User: The target is the bacterial addiction module toxin RelE: MRELLVSTLFKKDMKRAAKRGKDPAKLDRIINKIVAKEPLEFRHRPHRLSGDWTPCWECHIEPDWLLIWDEDEESVTLVRTGTHSDLFD

The starting nanobody is: DVQLVESGGGLVQPGGSLRLSCAASGRTFSLYSMGWFRQAPGKEREFIGAILLESGLRYYAVSEKGRFTISRDNSKNTLYLQMNSLRPEDTAVYYCAASTSPSLFRLILGYAYWGQGTLVTVSS

This is the structural model for those sequences.
Amino acid sequence: MRELLVSTLFKKDMKRAAKRGKDPAKLDRIINKIVAKEPLEFRHRPHRLSGDWTPCWECHIEPDWLLIWDEDEESVTLVRTGTHSDLFD
Amino acid sequence: DVQLVESGGGLVQPGGSLRLSCAASGRTFSLYSMGWFRQAPGKEREFIGAILLESGLRYYAVSEKGRFTISRDNSKNTLYLQMNSLRPEDTAVYYCAASTSPSLFRLILGYAYWGQGTLVTVSS
């Protein structure tokens, strides 16, 4: 089982998501699949990011609730979560 | 509810290792997600790492990658923190914490039960 790493920015993003009433089960389920190397369902549209975000991955927990992470053979790093506006504006 | 007592703190040389223990009483240990925190003088309390109820997933602050390892022994009702390659900057009071939630989302927001801490001093 790979280990999970959490950044300081990710913790701040999570506090924001909680204030917005986001559903814990949706995020927790996706993280568990990523850590276990299980494929995400197509509706989450996981894909690689480019540019300054390389080599991170992104998926949609909800249409405008994103998760950004990096991974290697030993660990998964949770980098950011939030809306498109939170993360890219 | 659950009561937590940390032990194993003390004076250690830079580059050394130390294992902290957190003994739980009042309730069975397996009912909780458990974490380690620390607080250095004049600084805010800092998350180190945790192990989640049910899944057993371990998660750590990025800054502690590779040096600290969390484990639990359910038969002894005890959580451990193995600390390696210790530095003077690791000097702090170390705290054990517990929550009934298995959710990473909720645990990042906080823990309900806390021990009183054990002092670790890293000095040559």

Where is the site?

Reply: It spans the target's first strand, around E3 to V6, and helical residues including M14, P24 and D28. Numbering is sequential along each chain, not by an antibody scheme. All structures and outcomes here are computed predictions, not measurements.

User: What do the binder mutations Y32N and F105W do?

Reply: Y32 has no steady contact, while F105 lies against target M14, A17, A18, P24, L27 and W65. The pair is predicted to be beneficial and becomes the incumbent, the design that further trials build on. W105 keeps those neighbours and hydrogen-bonds to the target P24 backbone, a plausible reason, though N32 may contribute.

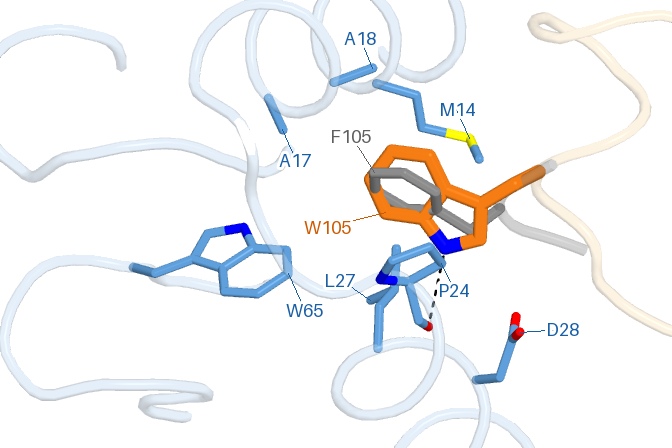
F105W near target M14, P24 and W65, with the old side chain gray, the new orange and target residues blue. These views use one predicted model apiece and draw its polar contacts as dashes; only those that persist from model to model count as bonds in the text.

User: What about R58L with I108W?

Reply: R58 forms a salt bridge with target E3, and I108 touches target M14 and K15. Predicted affinity falls, so the incumbent stays. L58 loses the bridge and W108 keeps only M14; either loss could matter.

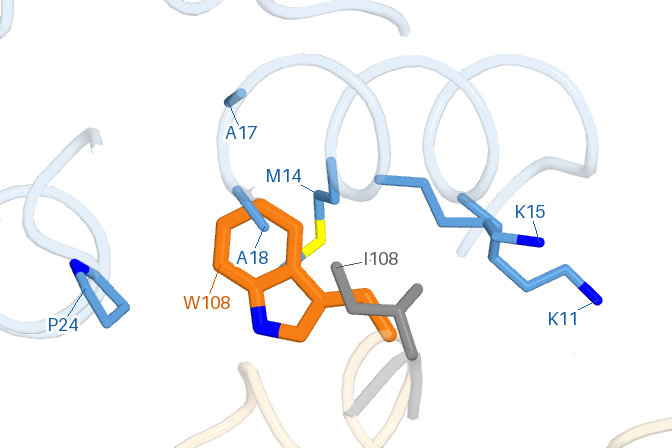
I108W beside target M14 and K15.

User: And W105F with R106S?

Reply: W105 sits between target M14 and P24, while R106 has no steady partner. The pair is predicted to be neutral and is not kept. F105 loses target A17, W65 and the hydrogen bond, so a smaller ring seems adequate here, unless S106 compensates.

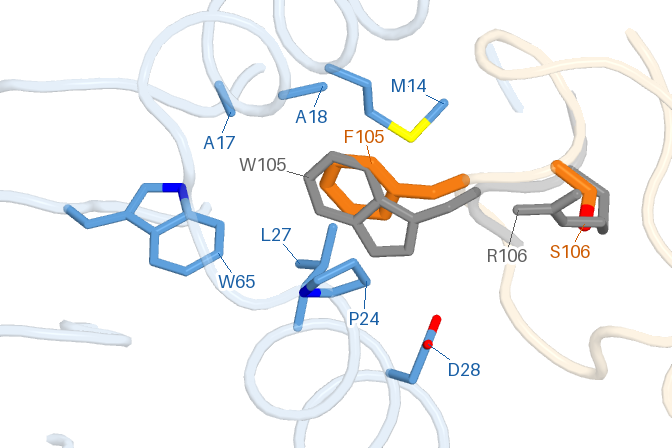
W105F and R106S near target M14, P24 and L27.

User: How does R58L fare with S103R?

Reply: R58 pairs with target E3, and S103 hydrogen-bonds to target D28. The trial is predicted to be strongly damaging. R103 gains a salt bridge to D28, but the E3 bridge and binder W105's hydrogen bond disappear, perhaps outweighing it.

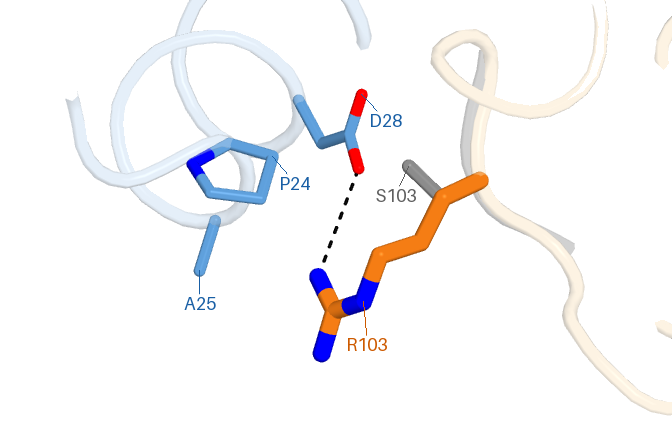
S103R beside target P24, A25 and D28.

User: What about L104I with W105F?

Reply: L104 touches target L4 and M14, and W105 bonds to target P24. The mutations are predicted to be tolerated, leaving the incumbent unchanged. I104 keeps L4, while F105 shifts toward target F10, I31 and L78, possibly trading one greasy surface for another.

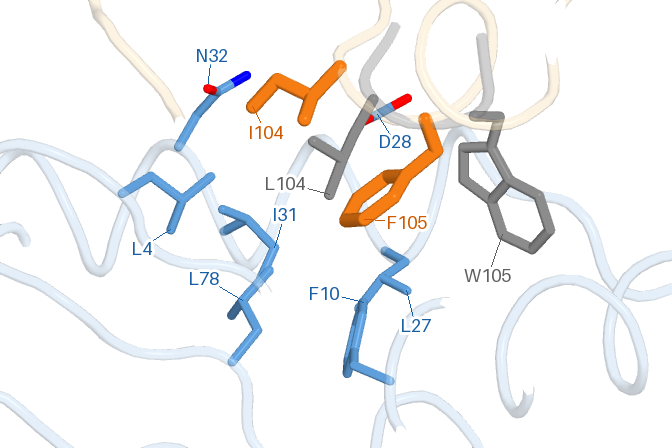
W105F and L104I among target L4, F10 and I31.

User: And Y59R with L104H?

Reply: Both original residues touch target L4, and L104 also meets target M14. Predicted affinity falls sharply. No reliable binding arrangement emerges, so it is only an inference that polar side chains suit this hydrophobic patch poorly.

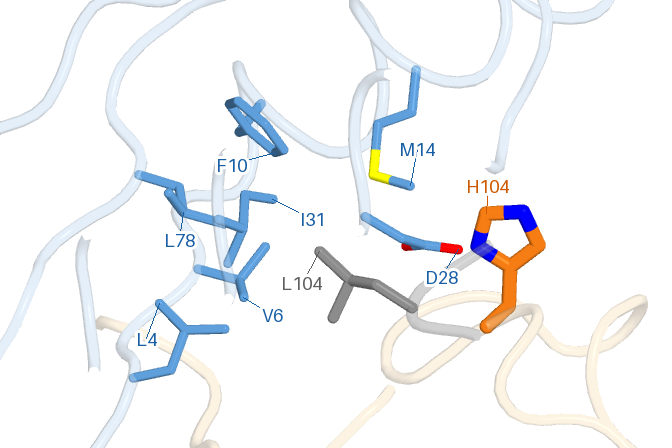
L104H laid onto the earlier pose, near target L4, M14 and I31.

User: What does L104I do with L109G?

Reply: L104 contacts target L4 and M14, while L109 only grazes target A18. The pair is predicted to be advantageous, and both mutations join the incumbent. I104 adds target I31, and binder L107 gains target K11 and M14. Branching at 104 or flexibility at 109 may help the loop settle.

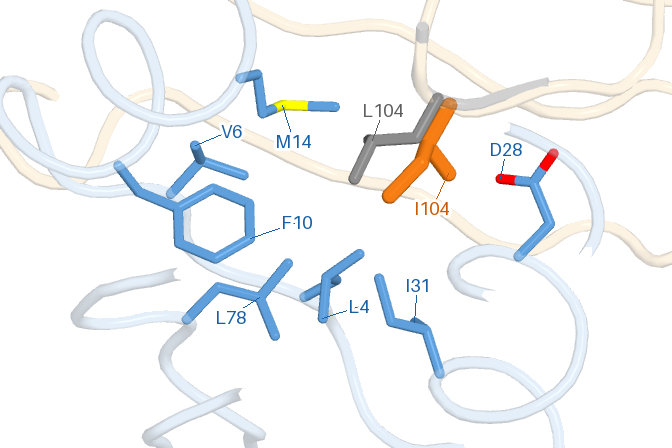
L104I among target L4, M14 and I31.

User: How about W105F with R106K?

Reply: W105 reaches target A17 and W65 among others; R106 has no lasting contact. The trial is predicted to be deleterious. F105 gives up those neighbours and the hydrogen bond, and binder I104 leaves target L4, suggesting a looser fit.

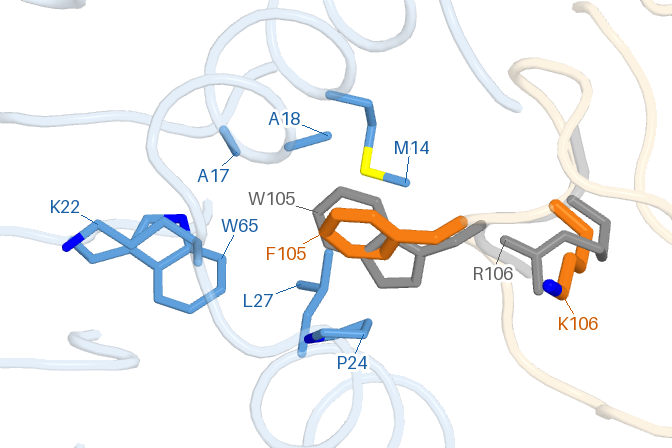
W105F and R106K near target A17, P24 and W65.

User: And S55T with I108E?

Reply: S55 brushes target M1, and I108 rests on target K11, M14 and K15. The pair is predicted to destabilize the complex greatly. T55 still brushes M1, but E108 has no steady contact and binder W105 shifts. Despite the nearby lysines, position 108 seems to need nonpolar packing more than an opposite charge.

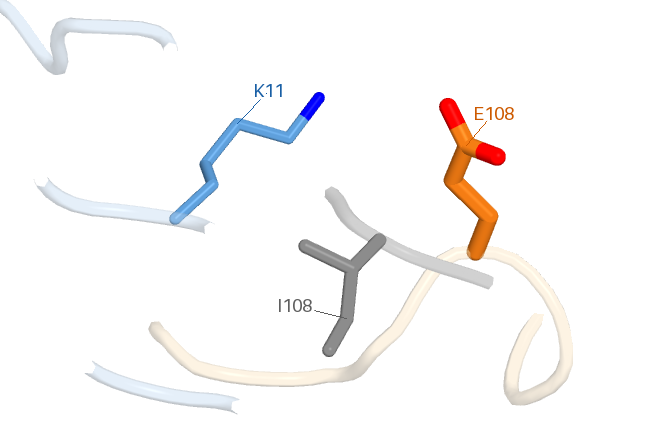
I108E near target K11, with the old binder laid onto the new pose.

User: What about L57Y with L107W?

Reply: L57 touches target M1, and L107 meets target V6, K11 and M14. Predicted affinity falls steeply. The binder cannot be placed with confidence; either larger ring might crowd the interface, but no contacts establish that.

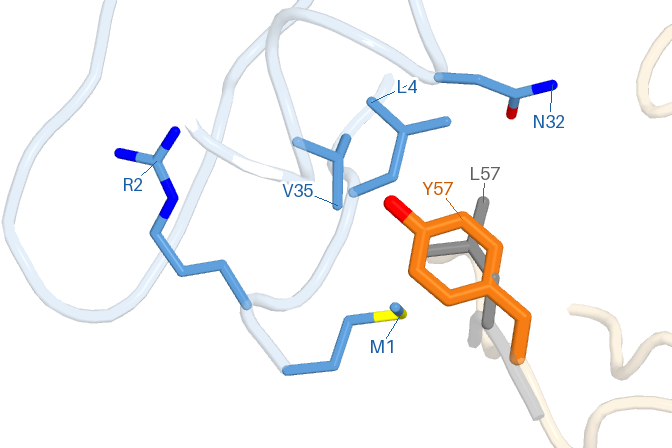
L57Y near target M1, L4 and V35.

User: And I104L with W105F?

Reply: I104 touches target L4, M14 and I31, while W105 bonds to target P24. This double reversion is predicted to be damaging. L104 loses M14, and F105 loses the bond along with target A17 and W65, probably leaving the helical surface less well covered.

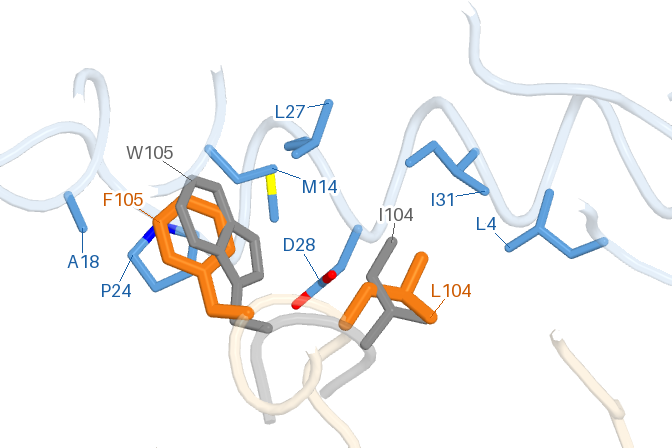
W105F and I104L near target M14, P24 and I31.

User: How does S103T fare with I104R?

Reply: S103 bonds to target D28, and I104 nestles among target L4, M14 and I31. The pair is predicted to be severely deleterious. There is no dependable pose, though burying arginine's charge among hydrophobic residues is a likely cost.

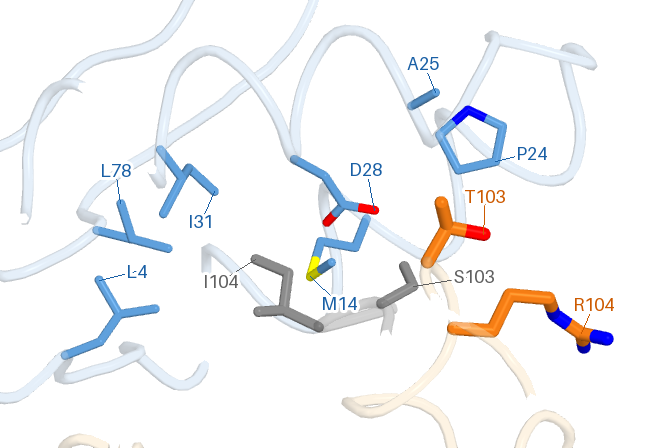
I104R and S103T laid onto the earlier pose, near target L4, D28 and I31.

User: What about Y59F with W105L?

Reply: Y59 touches target L4, and W105 spans the target helices. Predicted affinity falls a long way. F59 keeps L4, whereas L105 gains target F10 but loses A17, A18, W65 and the hydrogen bond. The missing ring at 105 is the likelier cause.

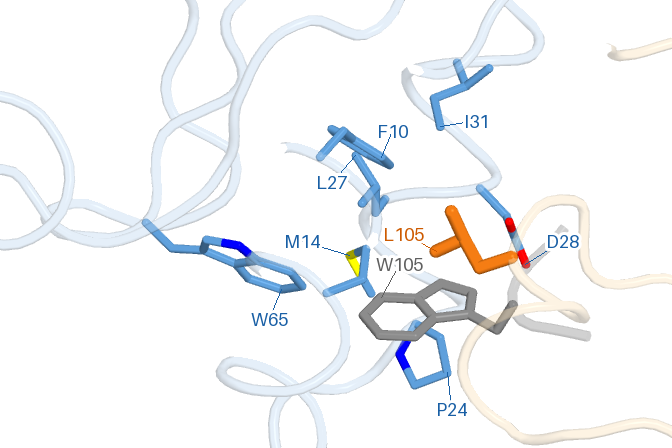
W105L among target F10, M14 and W65.

User: And L57I with R58Y?

Reply: L57 meets target M1, and R58 pairs with target E3. The trial is predicted to destabilize the complex. I57 adds target L4 and V35, but that apparently cannot offset the salt bridge that Y58 lacks.

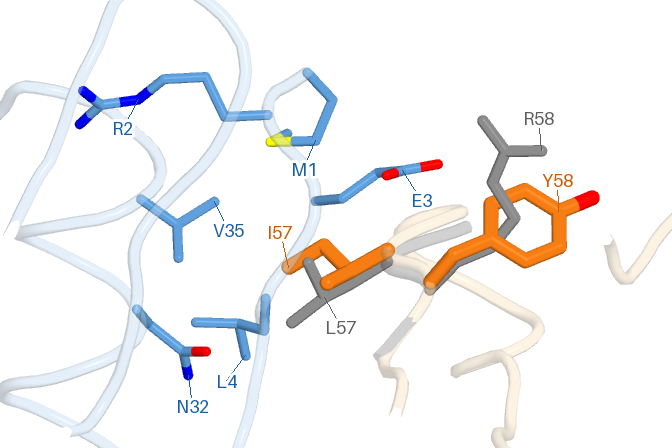
L57I and R58Y beside target M1, E3 and V35.

User: What do R58V and Y59L do?

Reply: R58 bridges to target E3, and Y59 leans on target L4. The pair is predicted to be highly damaging. V58 keeps the backbone hydrogen bond to L4, and L59 touches target L4, L5 and V6. The lost bridge may be responsible, along with binder L107 leaving target V6 and K11.

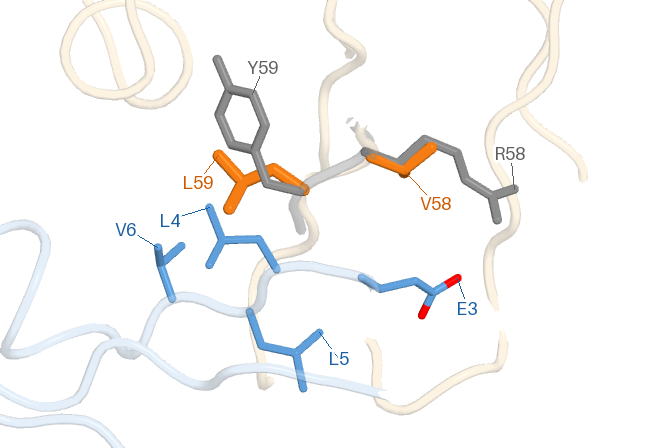
Y59L and R58V along target E3 to V6.

User: How about L52N with W105F?

Reply: L52 makes no steady contact, while W105 lies across the target helices. Predicted affinity falls. N52 also has no partner, and F105 loses target A17, W65 and the P24 bond. That may explain it, although N52 could alter the binder's own structure.

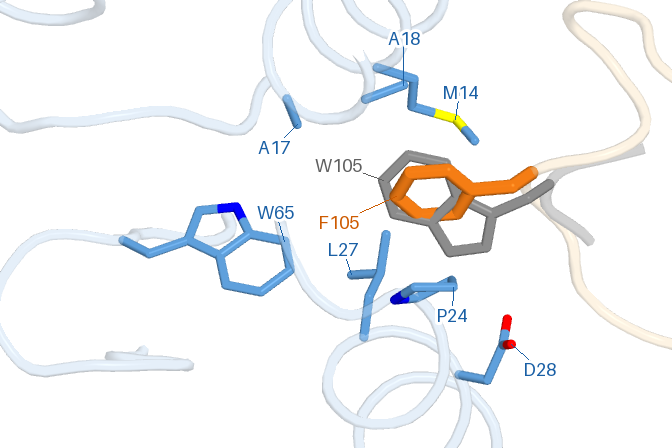
W105F near target A17, P24 and W65.

User: And R58D with I104Y?

Reply: R58 pairs with target E3, and I104 contacts target L4, M14 and I31. The trial is predicted to be strongly deleterious. No trustworthy pose results; aspartate may repel E3, and tyrosine may be too bulky for 104.

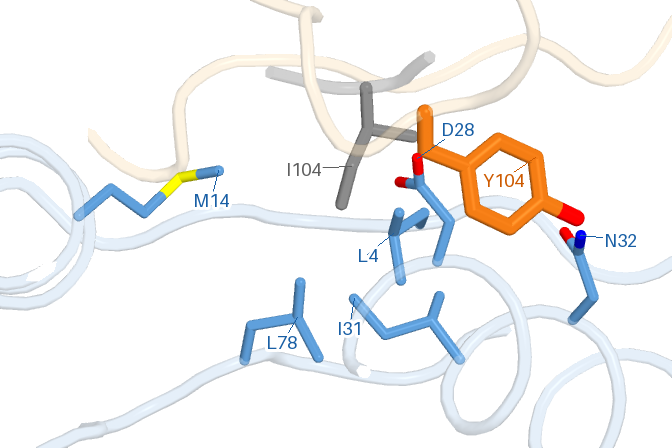
I104Y laid onto the earlier pose, near target L4, M14 and I31.

User: What about L107Y with I108V?

Reply: L107 touches target V6, K11 and M14, and I108 touches target K11, M14 and K15. The pair is predicted to destabilize the complex substantially. Both replacements lose M14, and binder W105 loses its hydrogen bond, suggesting that this loop depends on closely matched shapes.

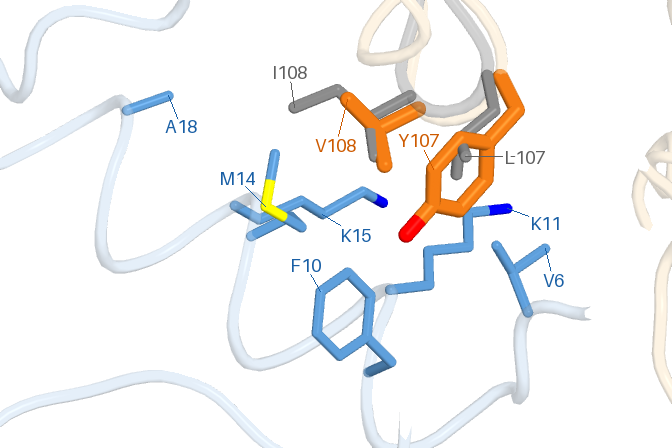
L107Y and I108V near target V6, K11 and M14.

User: And G109L with Y111Q?

Reply: Neither G109 nor Y111 steadily touches the target. Predicted affinity rises, and both mutations enter the incumbent. L109 now meets target M14 and K15, and binder F47, L57 and Y59 gain contacts, although binder S103 loses its bond to target D28. The added packing may help, but leucine's earlier removal also accompanied a predicted gain, so Q111, which has no steady contact, may act indirectly.

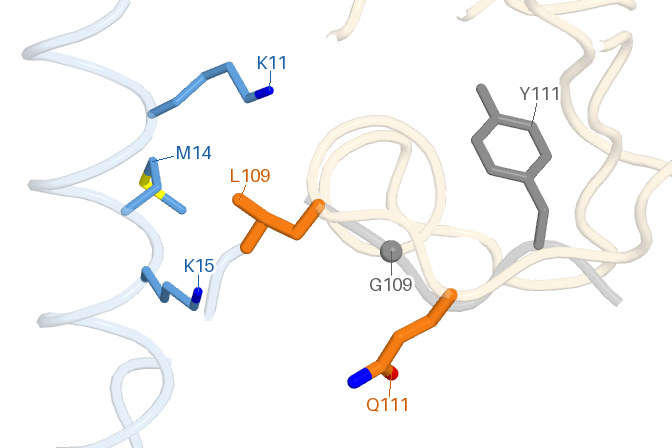
G109L and Y111Q near target K11, M14 and K15.

User: Which design is best overall?

Reply: This incumbent, whose predicted affinity is far above the starting design's: DVQLVESGGGLVQPGGSLRLSCAASGRTFSLNSMGWFRQAPGKEREFIGAILLESGLRYYAVSEKGRFTISRDNSKNTLYLQMNSLRPEDTAVYYCAASTSPSIWRLILGQAYWGQGTLVTVSS

It carries Y32N, L104I, F105W and Y111Q, with leucine restored at 109. Its interface is confidently modelled but rearranged: W105 now touches target V6, F10, M14, L27 and L78 and hydrogen-bonds to D28, while binder I104 and L107 no longer show steady contacts.

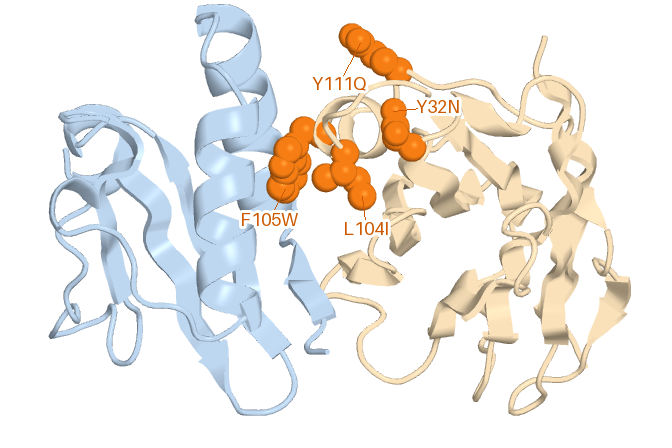
The whole final complex, with the target pale blue, the binder pale orange and side chains that differ from the start as orange spheres.

User: What does this target want from a binder?

Reply: The predictions favor backbone pairing of binder R58, Y60 and V62 with target L4 and V6, plus arginine at 58 to meet target E3. Against the helices they favor a large aromatic at binder 105, preferably tryptophan, with isoleucine or leucine at 104, leucine at 107 and isoleucine at 108. Position 109 accepts leucine or glycine, depending on context.

They disfavor replacing R58, placing polar or charged side chains at 104 or 108, and adding bulky rings at 104, 107 or 108. Because the mutations come in pairs, each single-position preference remains an inference.